# Designing a minibinder against a Pseudomonas S24 family peptidase

The target is an S24 family peptidase from Pseudomonas, possibly just one domain of it. The site is an exposed strand edge with a neighbouring, largely hydrophobic patch.

Target: MLALNPFADAEDLQATSIDEILRLREPSVYLVRISGDSMQGAGIFDEDLVIVDRAKDARHGDIVIAAVNGEPVCKRLHMRHDQLALLPENSLYPKRYIMEGDEFMIWGVVIHSIRSHGVA

Starting binder: GGGGADDDSVYIFLFFNNFPYYDDDDDDDPSFFRDFVPPVKARSKDPEALKKLRELKELLQEAVKKKNPRLAEKRNEEMMEFIKENGFILEI

Co-folded model of the target and the binder:
């Protein structure tokens, strides 16, 4: 007679936790909702939720939440050969080159995006 | 705290710490940059969390108005930690 083990599922549940996969328990990780469509070429659309790590050092090619002269934006970081720019992933939007005199700050690096396809 | 006309959001400023990128530490206008940062919405379905966030926002604003950058940094860290711990979604 096989006995049921009521505790057999606990390890499986912990191993597949979505909070762990998305790193949501880490203190440096924030939830940000994106407005606009300037990043749709990277698969980030209007009303998408992005997961942002504030402790990660941004590198060339990362998607970042940044501010230029105080304006928060989500763009791809171009940082090559002493050139610094924020690139949209949508040809309808201009590149933003960061010039001397600009105030530029990176708030965090986007590590995941989540899109809802209509919750029923 | 304010009475919530917005039951699901609080406008906050994301302080992008300007001190590392600022050589214009202008004693005239340290709070001026914080006033120029457009606010973002921090959204929650928890009315008690929203109420507490409004209180933390007021404490931060007081520190900024008094031009006390160490206190402002502390208040901002407290506000951001509360945002993280309570699952707010920031809208940008």
């Amino acid at each position: 007679m096989l006995a049921l083990n009521p505790f057999a599922d606990a390890e499986d549940l912990q191993a597949t936790s979505i909070d762990e996969i998305l790193r949501l328990r880490e203190p440096s990780v924030y939830l940000v909702r994106i407005s606009g469509d300037s990043m749709q070429g990277a698969g980030i659309f209007d009303e998408d939720l992005v997961i942002v790590d504030r402790a990660k050092d941004a590198r060339h090619g990362d998607i970042v939440i940044a501010a230029v002269n105080g304006e928060p934006v989500c763009k791809r970081l171009h940082m090559r050969h002493d050139q610094l720019a924020l690139l949209p992933e949508n040809s309808l939007y201009p590149k933003r080159y960061i010039m001397e005199g600009d105030e530029f700050m990176i708030w965090g690096v986007v590590i995941h995006s989540i899109r809802s396809h209509g919750v029923a | 705290g304010g009475g919530g006309a917005d039951d699901d959001s609080v406008y906050i400023f994301l302080f992008f710490n300007n001190f590392p990128y600022y050589d214009d530490d202008d004693d005239d206008d340290p709070s001026f940059f914080r006033d120029f940062v457009p606010p973002v919405k921090a959204r929650s379905k928890d009315p008690e969390a929203l109420k507490k966030l409004r209180e933390l926002k007021e404490l931060l604003q007081e520190a900024v108005k008094k031009k006390n950058p160490r206190l402002a940094e502390k208040r901002n860290e407290e506000m951001m930690e509360f945002i993280k711990e309570n699952g707010f979604i920031l809208e940008i």

All structures and binding effects here are inferred by computation, not observed experimentally.

Initially, the binder's C-terminal strand pairs with target L31, R33 and S35, its third helix rests on target Y30, and its loops reach target P72, M105 and W107. Each round changes the baseline, the best design so far. Residues are the binder's unless identified as the target's.

## The loops, helix and strand edge

Round 1 makes D6->R, F16->Q and P39->K. Only F16 has steady contacts, packing against target A66, A67, P72, M105 and W107. The variant's predicted grip is tighter, and it becomes the baseline. Q16 keeps target M105 and hydrogen-bonds to the target I106 backbone, while K39 grazes the target and R6 stays clear. Binder F15, F36 and P38 gain contacts with target R54, E103 and A67, respectively. Dropping the bulky ring may let the loops settle, though no change is isolated.

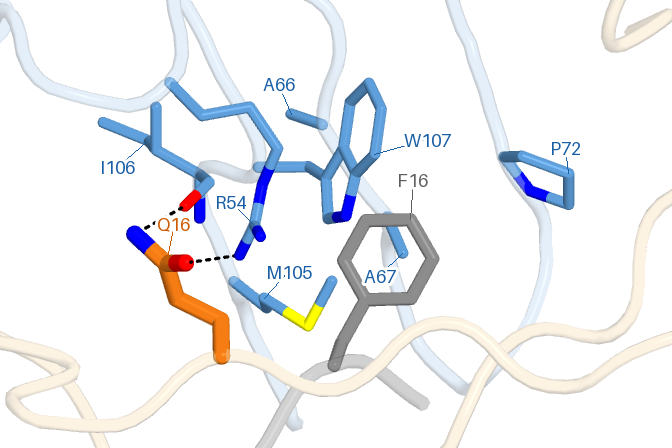
F16->Q near target M105, I106 and W107, with the old side chain gray, the new one orange and target residues blue. Dashes in these pictures mark polar contacts in a single prediction; the discussion ignores those that don't recur across predictions.

Round 2 tries K84->H, I89->V and L90->Q. K84 hydrogen-bonds to the backbone of target L24, E26 and V29; I89 packs against target L31, R33 and L49; L90 pairs with the target strand and touches target V32 and W107. Together they produce far looser predicted binding. No reliable pose emerges, perhaps because the strand loses hydrophobic surface.

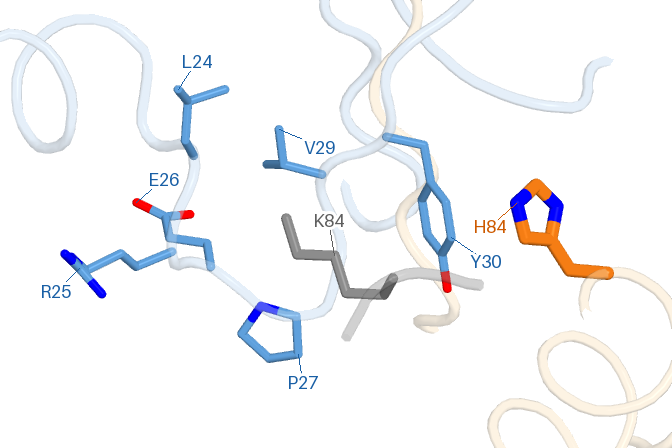
K84->H overlaid on the earlier pose, near target L24, E26, V29 and Y30.

Round 3 combines F19->I, K39->V and I92->Q. F19 lies on target F104 and M105, K39 grazes target G70 and P72, and I92 nestles among target V32, I34, I65, P72 and V73. Computed binding is much weaker than the baseline's. The model cannot place the binder confidently; a polar amide plausibly suits that greasy pocket poorly.

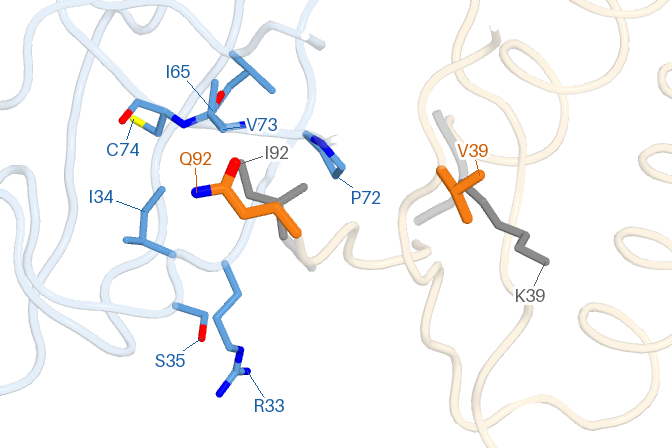
I92->Q and K39->V near target I34, I65, P72 and V73.

Round 4 brings D29->Q, P38->L and M80->E. D29 has no steady contact, P38 sits on target A67, P72 and M105, and M80 packs against target Y30. The predicted verdict: greatly worsened. L38 trades target M105 for W107. E80 forms a salt bridge with target R54 but stops packing on Y30, and F15 loses its hydrogen bond to that arginine. The charge pair may not repay these losses.

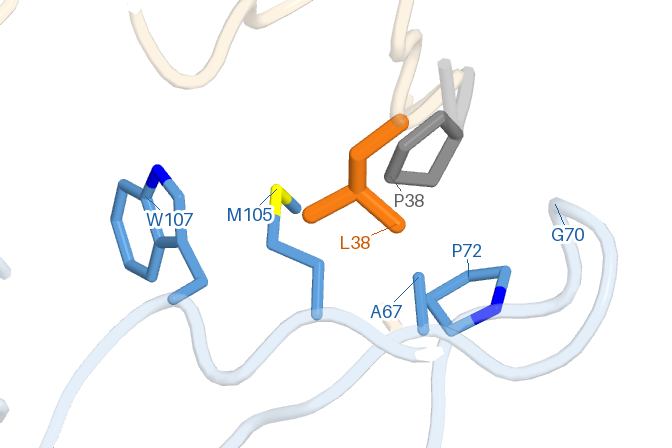
P38->L near target A67, P72, M105 and W107.

Round 5 pairs K84->H with I92->V, changing the lysine that bonds to the target's backbone and the isoleucine in its pocket. The modelled grip is tighter, so both changes join the baseline. H84 hydrogen-bonds to the backbone of target E26 and V29 and packs against target P27 and Y30. V92 retains the strand pairing and target V32, P72 and V73, but gives up I34 and I65. The contacts don't explain the gain, though histidine alone seems unlikely to account for round 2.

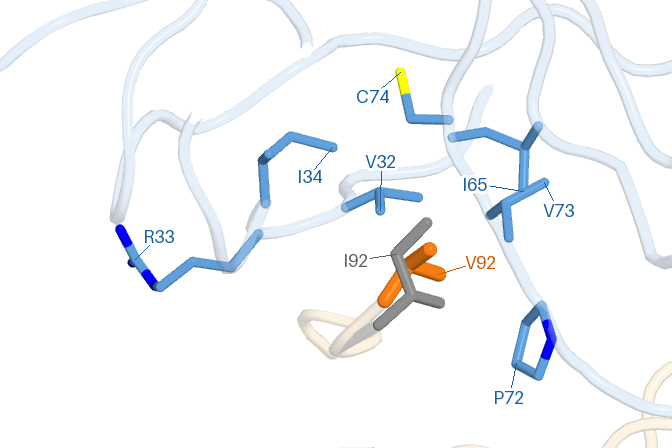
I92->V near target V32, I34, I65, P72 and V73.

## Around target Y30, R54 and W107

Round 6 tests F15->L, L90->N and E91->M. The F15 backbone bonds to target R54, L90 lies on target W107, and E91 brushes target R33. The combination gives far looser predicted binding, with no dependable pose. As in round 2, an amide replaces L90, suggesting the tryptophan prefers a hydrophobic partner.

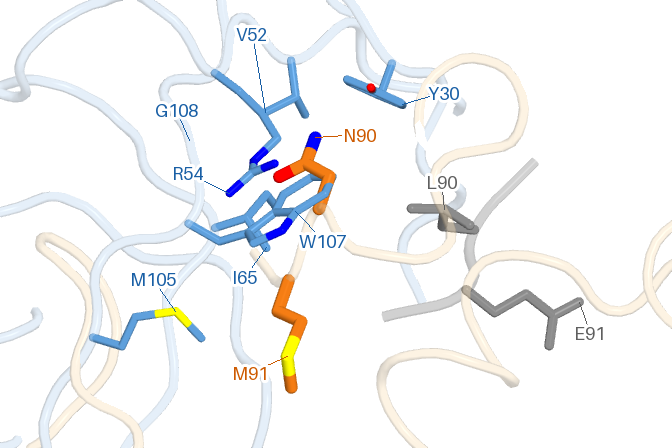
L90->N and E91->M overlaid on the earlier pose, near target Y30, R54 and W107.

Round 7 introduces D8->F, M80->E and E81->K. D8 has no steady contact, M80 rests on target Y30, and E81 skims it. Predicted binding is much weaker than the baseline's. F8 finds no partner and K81 still only skims the ring. E80 again swaps packing on Y30 for a salt bridge to target R54, probably a poor trade.

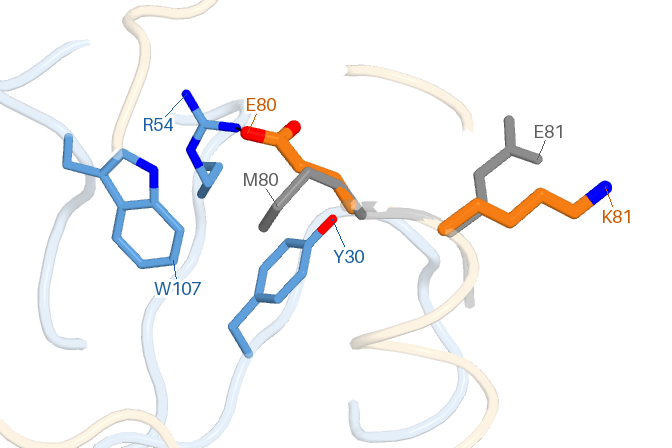
M80->E and E81->K near target Y30, R54 and W107.

Round 8 takes just D8->F, at the position without target contact, and M80->E, on target Y30. The computed verdict: greatly worsened, with no trustworthy pose. E81->K is therefore not needed for a loss. Removing methionine from the ring is the likelier cause, but F8 could contribute.

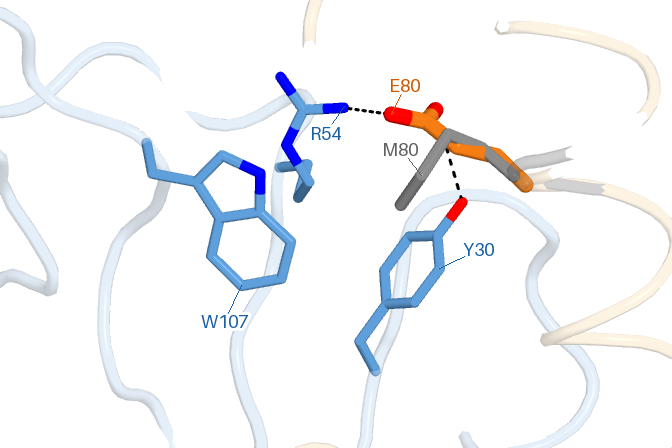
M80->E near target Y30, R54 and W107.

## The N-terminal strand and loop

Round 9 makes L14->V and F19->S. L14 packs against target W107, while F19 has no steady contact in this baseline. The predicted grip is far looser. V14 still touches W107 and S19 stays clear, so the contacts offer little explanation. Smaller side chains might support the binder's own loop less well.

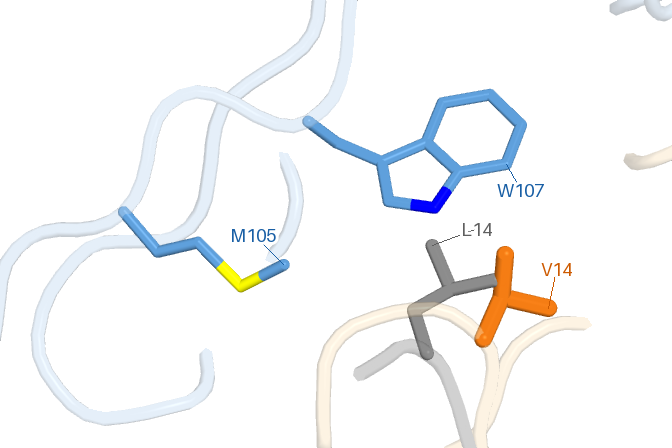
L14->V near target M105 and W107.

Round 10 tries D8->F and I12->R, neither at a steady contact. They yield far looser computed binding. The pose shifts, with R12 just reaching target D57. Despite new contacts elsewhere, including a salt bridge from E77 to target R54, the binder's L14, F15 and Q16 lose target W107, R54 and M105, respectively. I12 may help hold that loop in place.

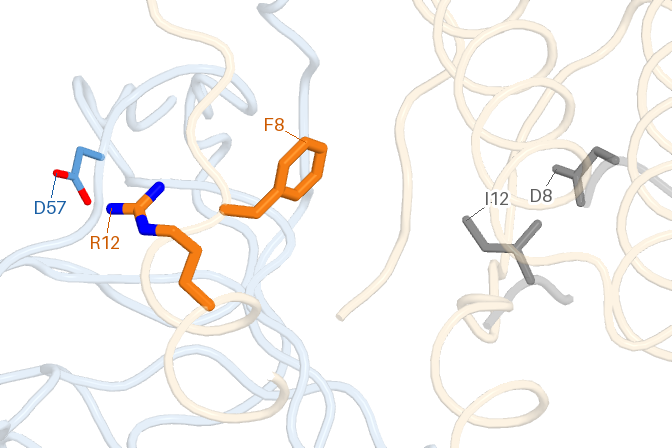
I12->R and D8->F near target D57, with the old binder overlaid on the new pose.

Round 11 combines F15->Y, where the backbone bonds to target R54, with M80->E on target Y30. Modelled binding is much weaker than the baseline's. Y15 keeps its bond, but E80 leaves Y30 entirely and pairs with R54. Binder D35 also ends up near target E103, a likely repulsion. Every variant carrying E80 has fared badly, although none carries it alone.

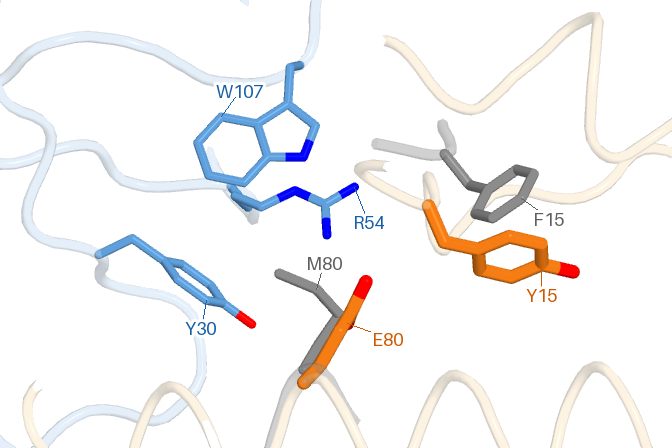
M80->E and F15->Y near target Y30, R54 and W107.

Round 12 brings Y11->G, I12->R and F15->Y. Of these, only F15 has a steady contact, with target R54. The predicted verdict: greatly worsened. The binder shifts, none of the new residues holds the target, and L14 and Q16 lose target W107 and M105. Glycine and a new charge may destabilize the strand leading into this loop.

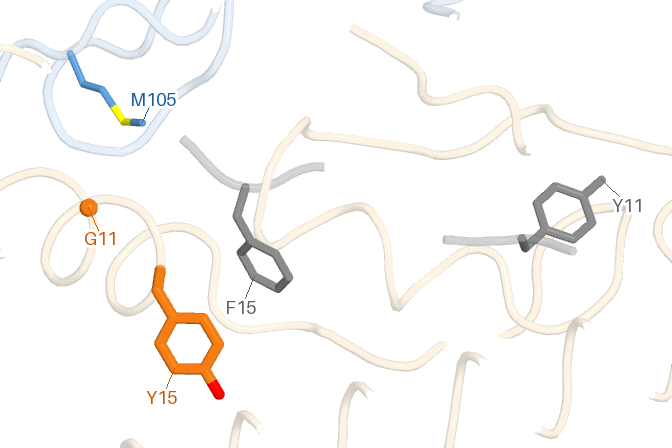
F15->Y and Y11->G near target M105, with the old binder overlaid on the new pose.

## Both sides of the target's sheet

Round 13 tests L14->R, E81->T and I89->L. L14 touches target W107, E81 skims target Y30, and I89 covers target L31, R33 and L49. The expected grip is far looser. L89 keeps its partners and adds target V32, and T81 still skims Y30. R14 abandons W107 for target G70 and a salt bridge with target E103. F15 moves onto W107 and loses target R54, so loop rearrangement may be the cost.

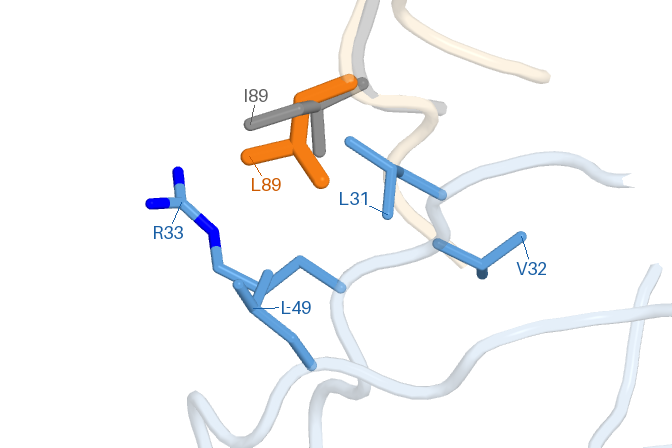
I89->L near target L31, V32, R33 and L49.

Round 14 makes L14->I, K39->R and V92->S. L14 lies on target W107, K39 grazes target G70 and P72, and V92 occupies the pocket by target V32. These produce far looser predicted binding and no convincing pose. Serine is small and polar, probably a poor replacement in that pocket.

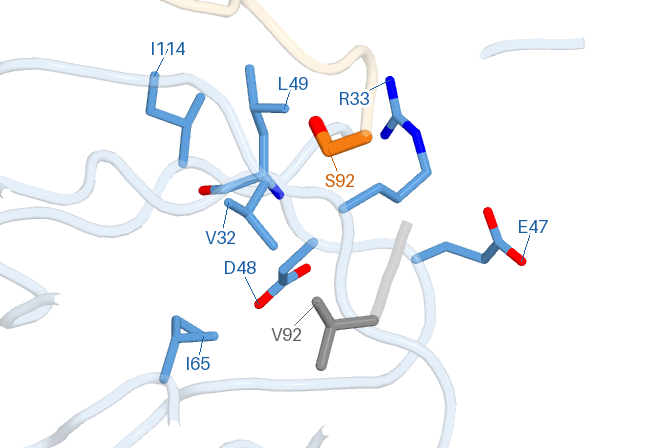
V92->S overlaid on the earlier pose, near target V32, R33 and I65.

Round 15 tries E81->D, I89->T and E91->P. The glutamates brush target Y30 and R33, respectively, while I89 packs against target L31, R33 and L49. Computed binding is much weaker than the baseline's, and placement is uncertain. Proline may distort the pairing strand, and threonine offers less hydrophobic surface.

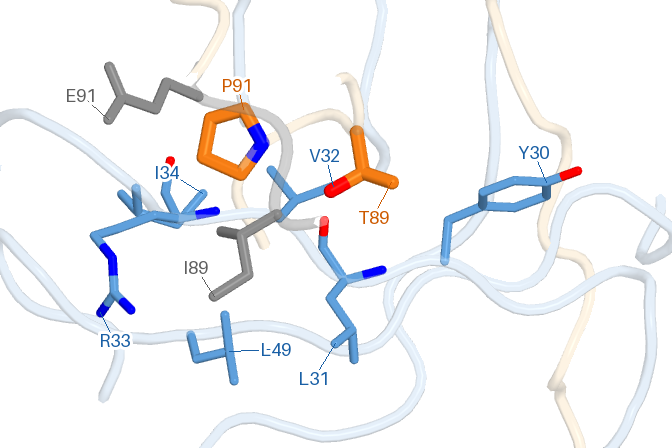
I89->T and E91->P overlaid on the earlier pose, near target L31, R33 and L49.

Round 16 pairs I12->R with F19->S; neither old residue steadily touches the target. The predicted verdict: greatly worsened. The new residues stay clear too, but the pose moves, L14 leaves target W107, and binder R43 approaches the like-charged target R33. Every I12->R variant shifts, hinting at a structural role for isoleucine.

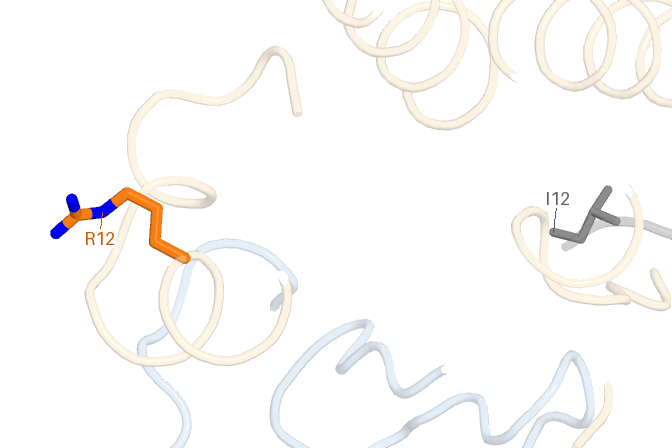
I12->R, with the old binder overlaid on the new pose and no target residue close enough to draw.

Round 17 combines P38->E, E91->Q and V92->Y. P38 rests on target A67, G70, P72 and M105, E91 brushes target R33, and V92 sits in its pocket. The modelled grip is far looser, with no reliable pose. Tyrosine may be too large for the pocket, and glutamate too polar for proline's patch.

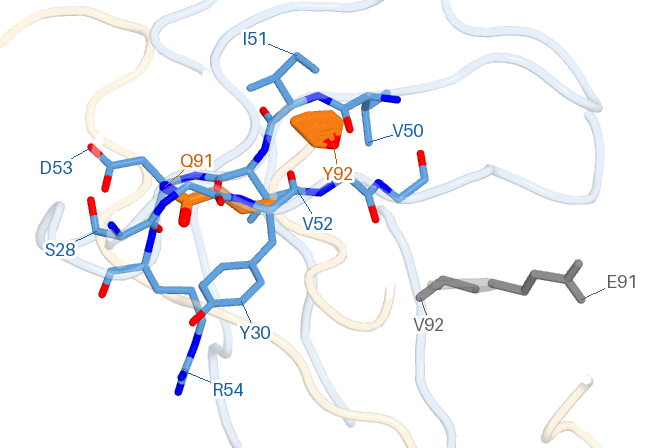
V92->Y and E91->Q overlaid on the earlier pose, near target Y30, L31, V32 and R54.

## What this target wants

The best design comes from round 5 and carries D6->R, F16->Q, P39->K, K84->H and I92->V. Its interface is confidently modelled, and its predicted binding is far better than the starting design's.

Final binder: GGGGARDDSVYIFLFQNNFPYYDDDDDDDPSFFRDFVPKVKARSKDPEALKKLRELKELLQEAVKKKNPRLAEKRNEEMMEFIHENGFILEV

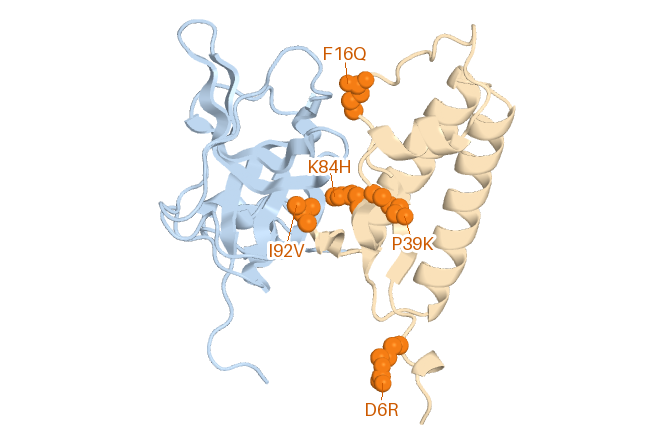
The final complex, with the target pale blue, the binder pale orange and side chains that differ from the start as orange spheres.

The predictions favor a binder strand whose backbone pairs with target L31, R33 and S35 through positions 90 and 92. Its side chains should be aliphatic: I89 against target L31 and L49, L90 against target W107, and a compact V92 against target V32, P72 and V73. On the helix, they favor hydrophobic M80 and I83 over target Y30, with H84 donating hydrogen bonds to the target's backbone. In the loops, they favor L14 on target W107, Q16 by target M105, P38 on the patch around target A67, and an intact bond from the F15 backbone to target R54.

They argue against polar residues at 89, 90 or 92, a bulky ring at 92, proline at 91, and trading packing for salt bridges at 14 or 80. I12 and F19 also look worth keeping despite lacking steady target contacts. Since every round changes several residues, each single-position preference remains an inference.